# A minibinder against an actinomycete DUF306 protein

The target was a DUF306 domain-containing protein from Actinomycetes, or possibly one domain of it.

Target sequence: MDSFEGAWGSTEPGEPHLQFAADGTVVGSDGCNRLMRKWTLEDGVIYFHQMVSTMMYCEGVDTWLQAAASARRQGETLQVFGRAGVQIGVLPRSA

Starting minibinder, 94 residues: MKYVLALIVQDKKTGRPEMWFSYSENWKSPRDVDNFASNFADYALGWAVLIFDDGDEIVGIPYGMNPEKAREFVEKNMEEAKRSVRRFLRRARQ

Predicted structure:
């Protein structure tokens, strides 16, 4: 089974990223606010659960990652989906 | 009444504490917040529960785990906490 462990996205300012840990926690940023969530894996799909985050305002930053409900790895990208099951973005594996 | 989690997380790069937040319409008491916060206990210095009434003003800060650190930090950063949470709660009412 391919591991979701490791980093996805970019740590550059304004860019979203996630770092998955084997203990069921994922940390990262939506480009503006840092976040931490619980996650589980079922049938190749990551489901995001509890979330805590900072609550800053960042003009001009699209914080789409905050709406994430699930994700699926496809090769070297992580496809991210919202609550309606609609893809809301992608995160490339970090270089 | 609304209950908001203020989780105190140590920034690994700077070593400084900062407030992280969560909120749910389903939280009906500080205990519900404590139960939620326990999912992050290994990552937190402590946490506090901010209580808001119909006027969206903080009316109480019952504390969860490690209340000394949480109380100190929340009190020092109270205006930032109020501003951030009020913005969120006003959006939730629309």
């Amino acid at each position: 089974m391919d591991s979701f462990e490791g980093a996805w996205g970019s740590t550059e300012p304004g860019e979203p990223h996630l770092q998955f840990a084997a203990d069921g926690t994922v940390v990262g940023s939506d480009g503006c606010n840092r976040l931490m969530r619980k996650w589980t894996l079922e049938d190749g799909v990551i489901y995001f659960h509890q979330m805590v985050s900072t609550m800053m305002y960042c003009e001009g930053v699209d914080t789409w990652l905050q709406a994430a409900a699930s994700a699926r790895r496809q090769g070297e990208t992580l496809q991210v989906f919202g609550r309606a099951g609609v893809q809301i973005g992608v995160l490339p594996r970090s270089a | 009444m609304k209950y908001v989690l203020a989780l105190i997380v140590q920034d690994k790069k700077t070593g400084r504490p900062e407030m992280w937040f969560s909120y749910s319409e389903n939280w009906k008491s500080p205990r519900d917040v404590d139960n939620f916060a326990s999912n992050f206990a290994d990552y937190a210095l402590g946490w506090a529960v901010l209580i808001f009434d119909d006027g969206d003003e903080i009316v109480g800060i019952p504390y969860g785990m490690n209340p000394e650190k949480a109380r100190e930090f929340v009190e020092k950063n109270m205006e930032e906490a109020k501003r951030s949470v009020r913005r969120f709660l006003r959006r939730a009412r629309q």

The site centred on the target strand carrying Q50 to S53. The binder's second strand paired with it and reached target R34, T54 and M55. The binder's first helix lay across target M36 to K38 and Q50 to V52, extending to D23 and T25, while its third helix met target M55.

All structures and effects described here came from computation, and none from experiment. Each variant carried one edit and was compared with the current lead, initially the starting design.

## The first helix and the paired strand

The edit F36N replaced a phenylalanine in the binder's first helix that rested against target Q50 and V52. Predicted affinity decreased. The asparagine only grazed Q50 and no longer reached V52, although binder R91 gained contact with target M55. A small polar amide was probably a poor substitute for a ring covering nonpolar surface.

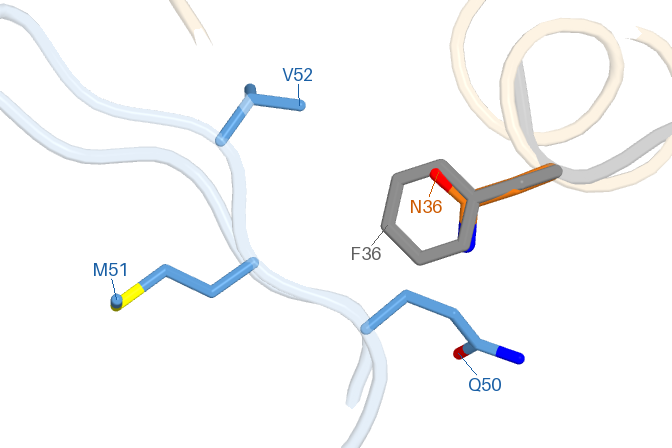
F36N beside target Q50, M51 and V52, with the old side chain in gray, the new one in orange and target residues in blue. In every panel, a dashed line is a polar contact in that particular model; the text counts only contacts that most of the models share.

On the binder's second strand, E18G removed a glutamate that formed a salt bridge with target R34. The variant ranked lower. Glycine made no lasting contact, and the salt bridge from binder D11 to the same arginine also disappeared, suggesting a cost to leaving R34 without polar partners.

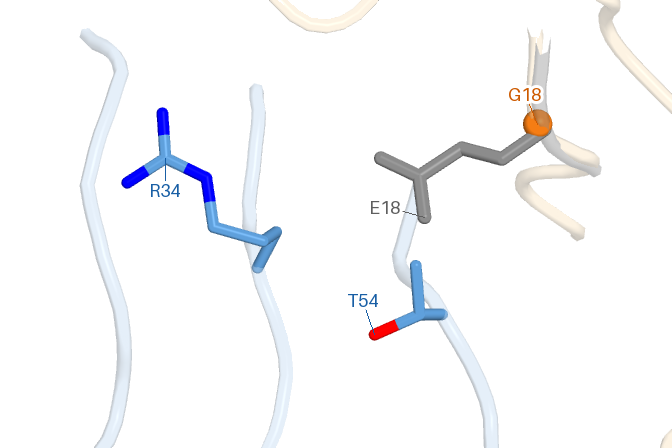
E18G near target R34 and T54.

Binder F21 shared a backbone hydrogen bond with target S53 and laid its ring against target M55. With F21Q, predicted binding was reduced. Glutamine kept both interactions, and binder R91 added a hydrogen bond to target Q66, so the contacts alone did not explain the decline. The ring may have suited methionine better, as aromatic groups often associate favorably with sulfur.

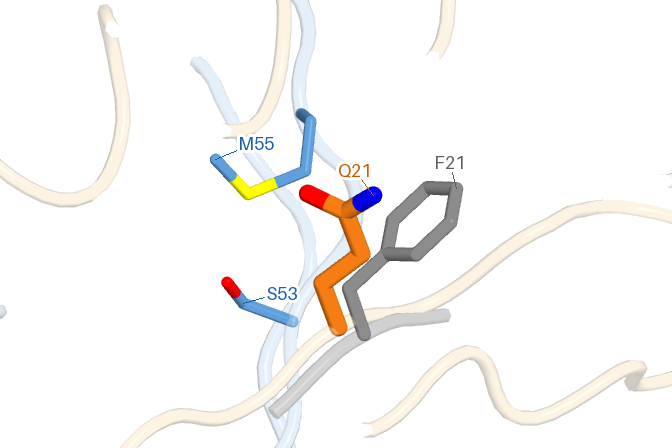
F21Q with target S53 and M55.

W20L shrank the binder's neighbouring tryptophan, which spanned target R34 to M36 and V52 to T54. Predicted binding was essentially unchanged, and the edit was not retained. Leucine touched only the V52 to T54 stretch, implying that the wider reach of tryptophan brought little net benefit.

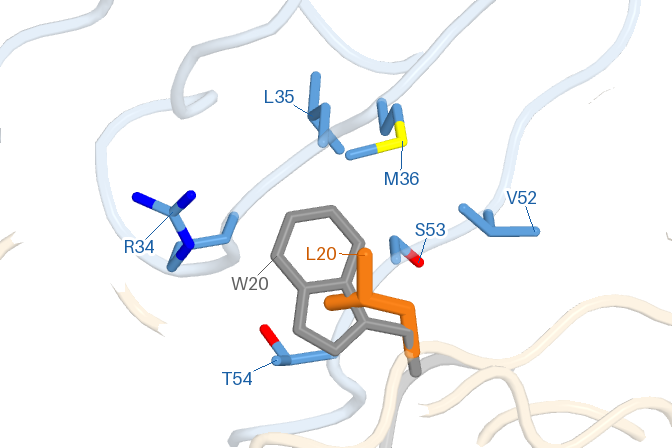
W20L against target R34 to M36 and V52 to T54.

## The target's strand surface and its margins

In the first helix, binder F40 lay across two target strands, touching M36, R37, K38, Q50, M51 and V52. The F40Q variant was far less likely to bind, by the model. No reliable bound arrangement emerged, so its contacts could not be assigned. The ring had plausibly seated the helix in a way that a flexible polar chain could not.

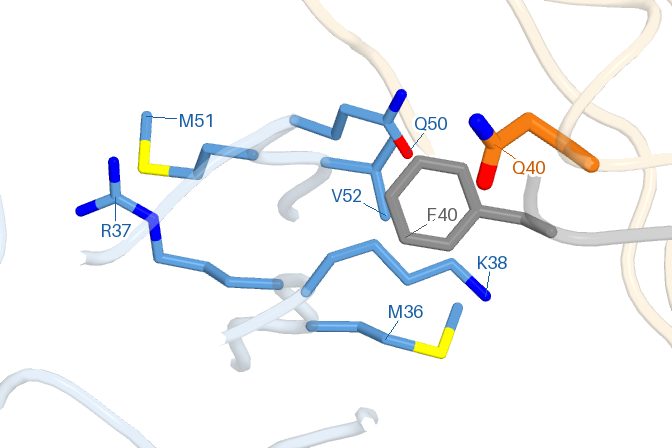
F40Q with target M36 to K38 and Q50 to V52.

E18V put a branched hydrocarbon in place of the binder glutamate paired with target R34. Predicted affinity fell. Like glycine, valine found no stable partner, but this time the salt bridge from binder D11 survived. The loss of position 18's own polar contact therefore seemed enough to carry a penalty.

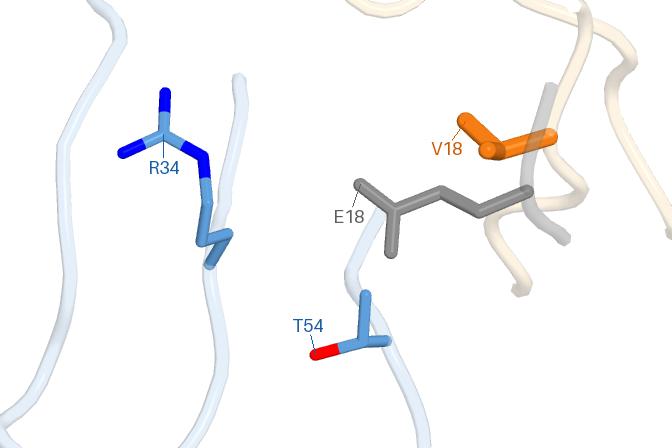
E18V near target R34 and T54.

On the binder's first strand, L5F enlarged a leucine that only brushed target V52. This variant ranked below the current lead. Phenylalanine settled against V52, while binder L7 lost its contact with that residue. The ring may have crowded out a neighbour that already fitted well.

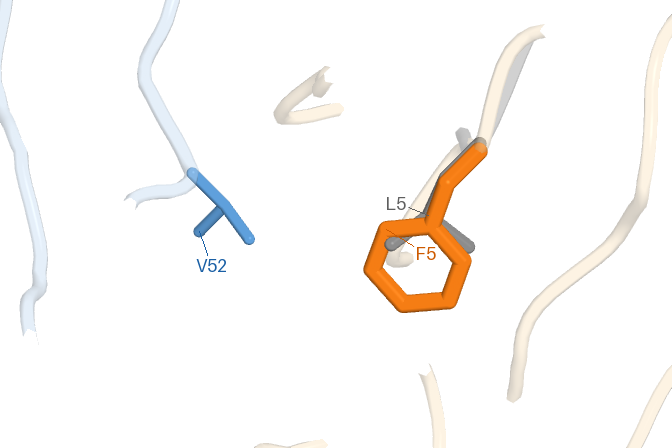
L5F beside target V52.

F21I exchanged the binder ring next to target S53 and M55 for an aliphatic side chain. Predicted binding was reduced. The backbone hydrogen bond and methionine contact both persisted, again leaving no obvious cause. Taken with the glutamine result, this suggested that hydrophobicity alone could not replace the ring's size or flat face.

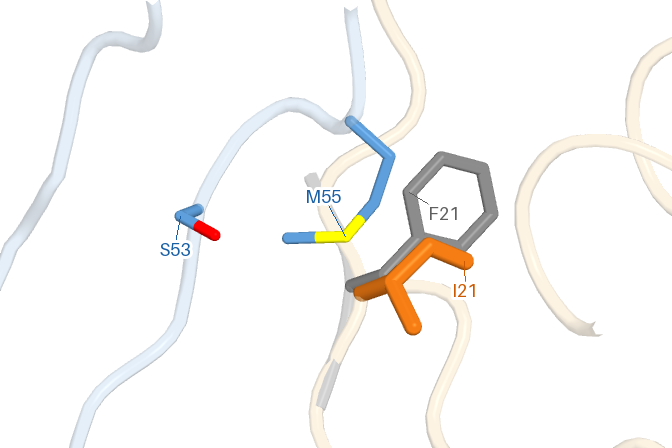
F21I with target S53 and M55.

## The first helix over target M36

Binder Y43 hydrogen-bonded to target D23 and T25 and leaned on T25 and M36. Y43Q left predicted affinity about where it had been, and the current lead kept tyrosine. Glutamine still touched M36 and formed a hydrogen bond to target K38, while binder N39 gained a backbone hydrogen bond with that lysine. The new polar contacts may have offset those lost.

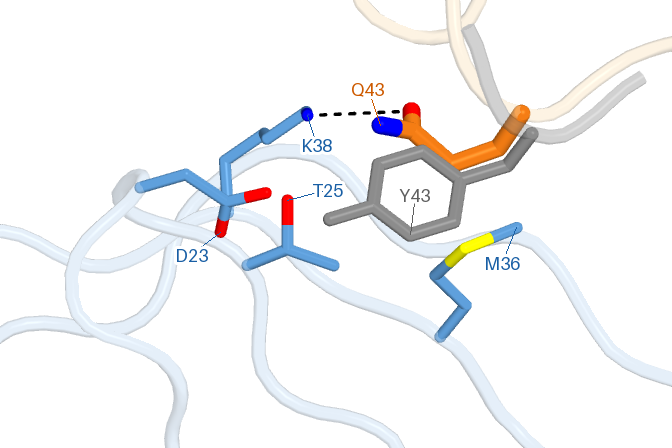
Y43Q among target D23, T25, M36 and K38.

F40V placed a small hydrophobic residue where the binder's ring had bridged the target strands bearing M36 and V52. Predicted affinity dropped sharply. The model could not place this binder with confidence, and valine was presumably too short to fill the same space.

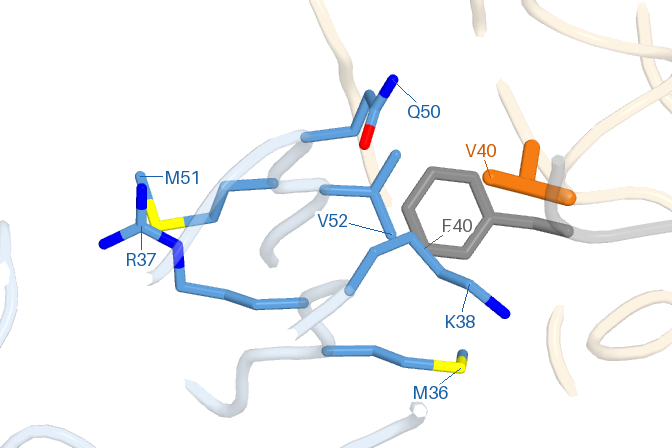
F40V laid onto the current lead's pose, with target M36 to K38 and Q50 to V52.

F40E introduced a negative charge at the same binder position, whose ring had touched target R37 and K38 as well as their nonpolar neighbours. The variant ranked far lower. Its placement on the target was also uncertain. Nearby basic residues apparently could not compensate for losing the ring and bringing a carboxylate onto a partly hydrophobic surface.

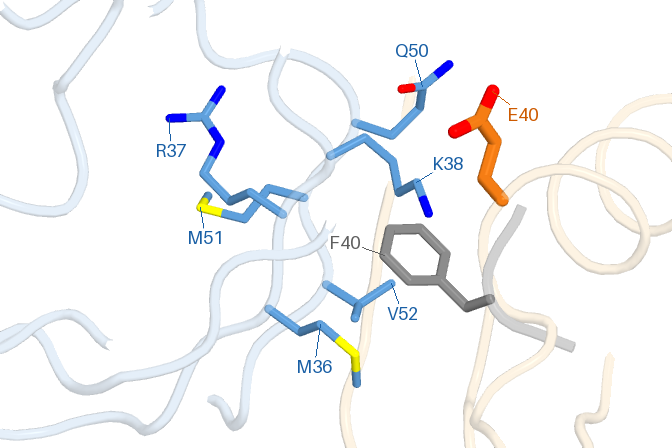
F40E superimposed on the current lead's pose, with target M36 to K38 and Q50 to V52.

## Side chains around target V52 and S53

W20F substituted a single ring for the binder tryptophan that covered target R34 to M36 and V52 to T54. Predicted binding improved, and this variant became the current lead. Phenylalanine touched target R34, L35, V52 and S53, while binder V9 came into contact with target M36. Since leucine had merely matched tryptophan, a compact aromatic may have balanced reach across both strands with room for its neighbours.

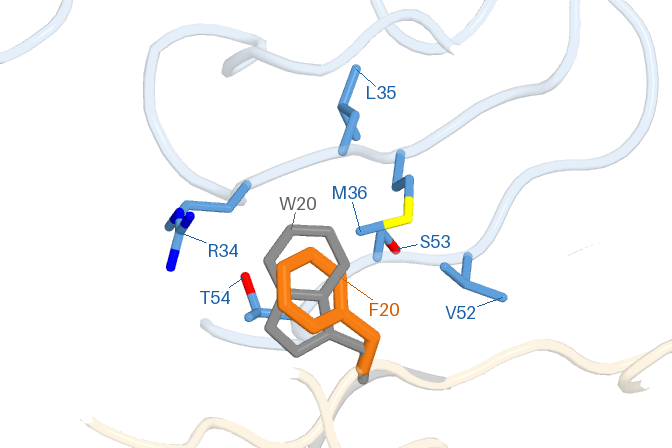
W20F against target R34 to M36 and V52 to T54.

With W20F carried forward, F21V shortened the binder residue that paired with target S53 and covered M55. The model judged the variant less likely to bind. Valine preserved both contacts, while binder F20 took over target M36 from binder V9. As with glutamine and isoleucine, a poorer fit to methionine was plausible, though the contacts did not establish it.

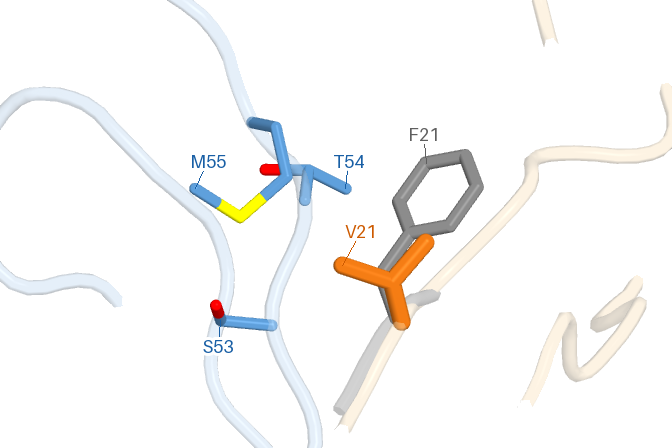
F21V with target S53, T54 and M55.

F40L gave the binder a leucine where phenylalanine had spanned target M36 to K38 and Q50 to V52. Predicted binding was greatly reduced. Leucine reached only K38 and Q50, and binder N39 gained a backbone hydrogen bond with K38. The lost contacts with target M36, M51 and V52 supported the inference that this position needed a broad nonpolar face.

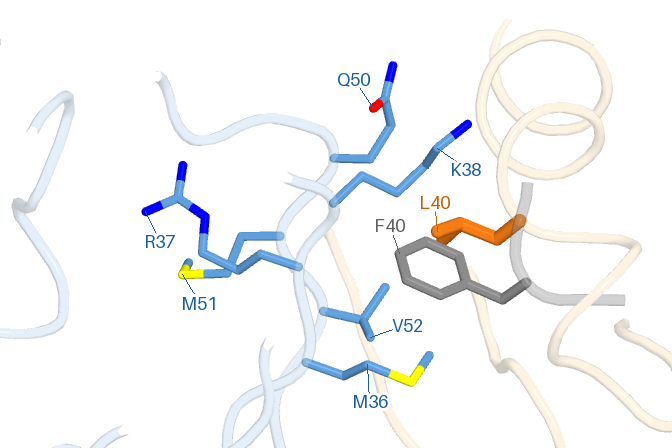
F40L with target M36 to K38 and Q50 to V52.

## The third helix and the target's M55 loop

In the binder's third helix, F88V trimmed a phenylalanine that lay against target M55. Predicted affinity increased greatly, and the edit joined W20F in the current lead. Valine still touched M55, while binder R91 now met that methionine and hydrogen-bonded to target Q66. Farther away, binder N39 gained a backbone hydrogen bond with target K38. The smaller side chain probably let the helix settle more favorably. Each added contact had also appeared in a lower-ranking variant, so none alone accounted for the gain.

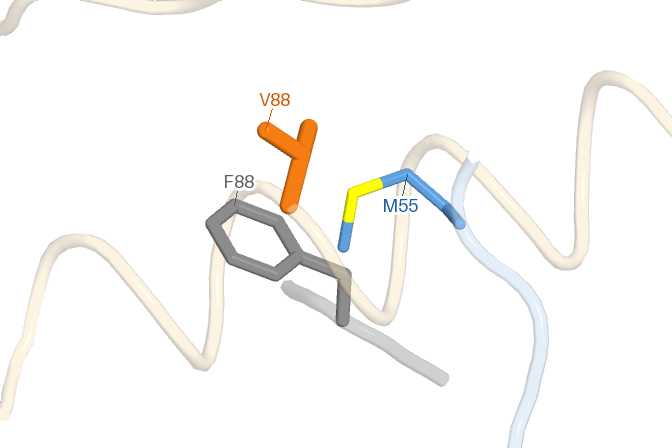
F88V beside target M55.

## The polar rim at target D23 and R34

Y43K replaced the binder tyrosine, which in the current lead hydrogen-bonded to target D23 and touched T25 and M36. The ranking hardly moved, and the edit was set aside. Lysine formed a salt bridge with D23 and kept the other two contacts. However, binder D42 came close to the similarly charged D23, and binder N39 lost its packing against target K38, which may have cancelled any benefit.

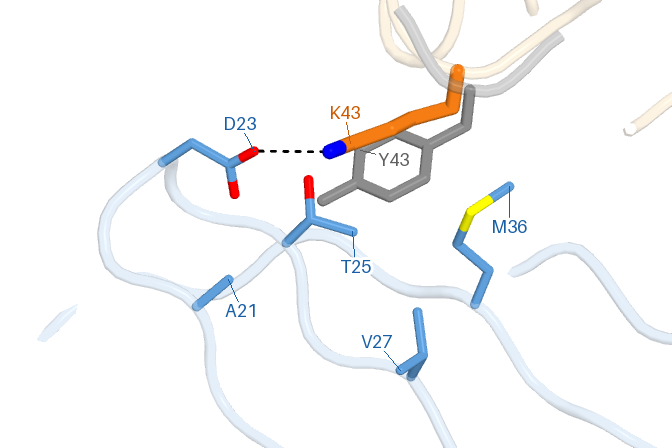
Y43K among target A21, D23, T25, V27 and M36.

E18Q neutralized the binder glutamate that formed a salt bridge with target R34 and by now also touched T54. Predicted binding held roughly steady, so the current lead retained glutamate. Glutamine hydrogen-bonded to R34 and stayed against T54. Alongside the glycine and valine variants, made in the starting design, this suggested that a polar group reaching the arginine mattered more than its charge.

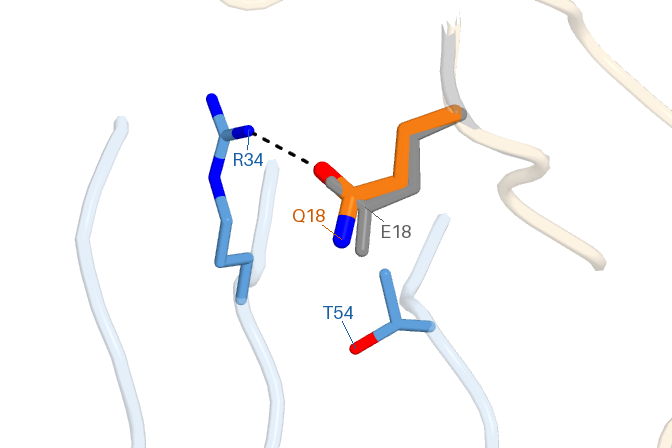
E18Q near target R34 and T54.

## The interface as a whole

The best design carried W20F/F88V. It ranked far above the start, and its interface was predicted with confidence.

Final sequence: MKYVLALIVQDKKTGRPEMFFSYSENWKSPRDVDNFASNFADYALGWAVLIFDDGDEIVGIPYGMNPEKAREFVEKNMEEAKRSVRRVLRRARQ

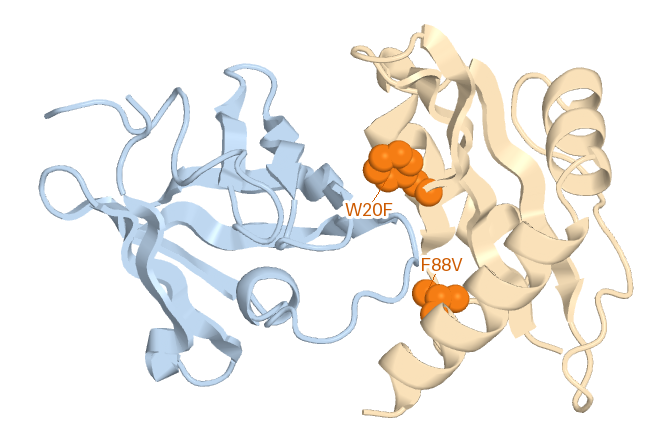
The final complex, with the target in pale blue, the binder in pale orange and the side chains changed by W20F/F88V as orange spheres.

The predictions favored a binder that paired its second strand with target S53 and surrounded that pairing with well-fitted nonpolar side chains. Binder F40 was the most sensitive position tested, with even leucine falling far short. Phenylalanine was also preferred at binder position 21 against target M55, at position 20 across the target strands and, on the evidence of one substitution, at position 36 beside target V52. At binder position 88, valine was strongly favored over phenylalanine.

At the rim, the model preferred glutamate or glutamine at binder position 18 to engage target R34, and accepted tyrosine, glutamine or lysine at binder position 43. The changes it disfavored were removing the binder's rings at 21, 36 or 40, leaving position 18 without a polar side chain, and placing a bulky ring at 5 or 88, where a smaller residue appeared to leave room for its neighbours to reach the target.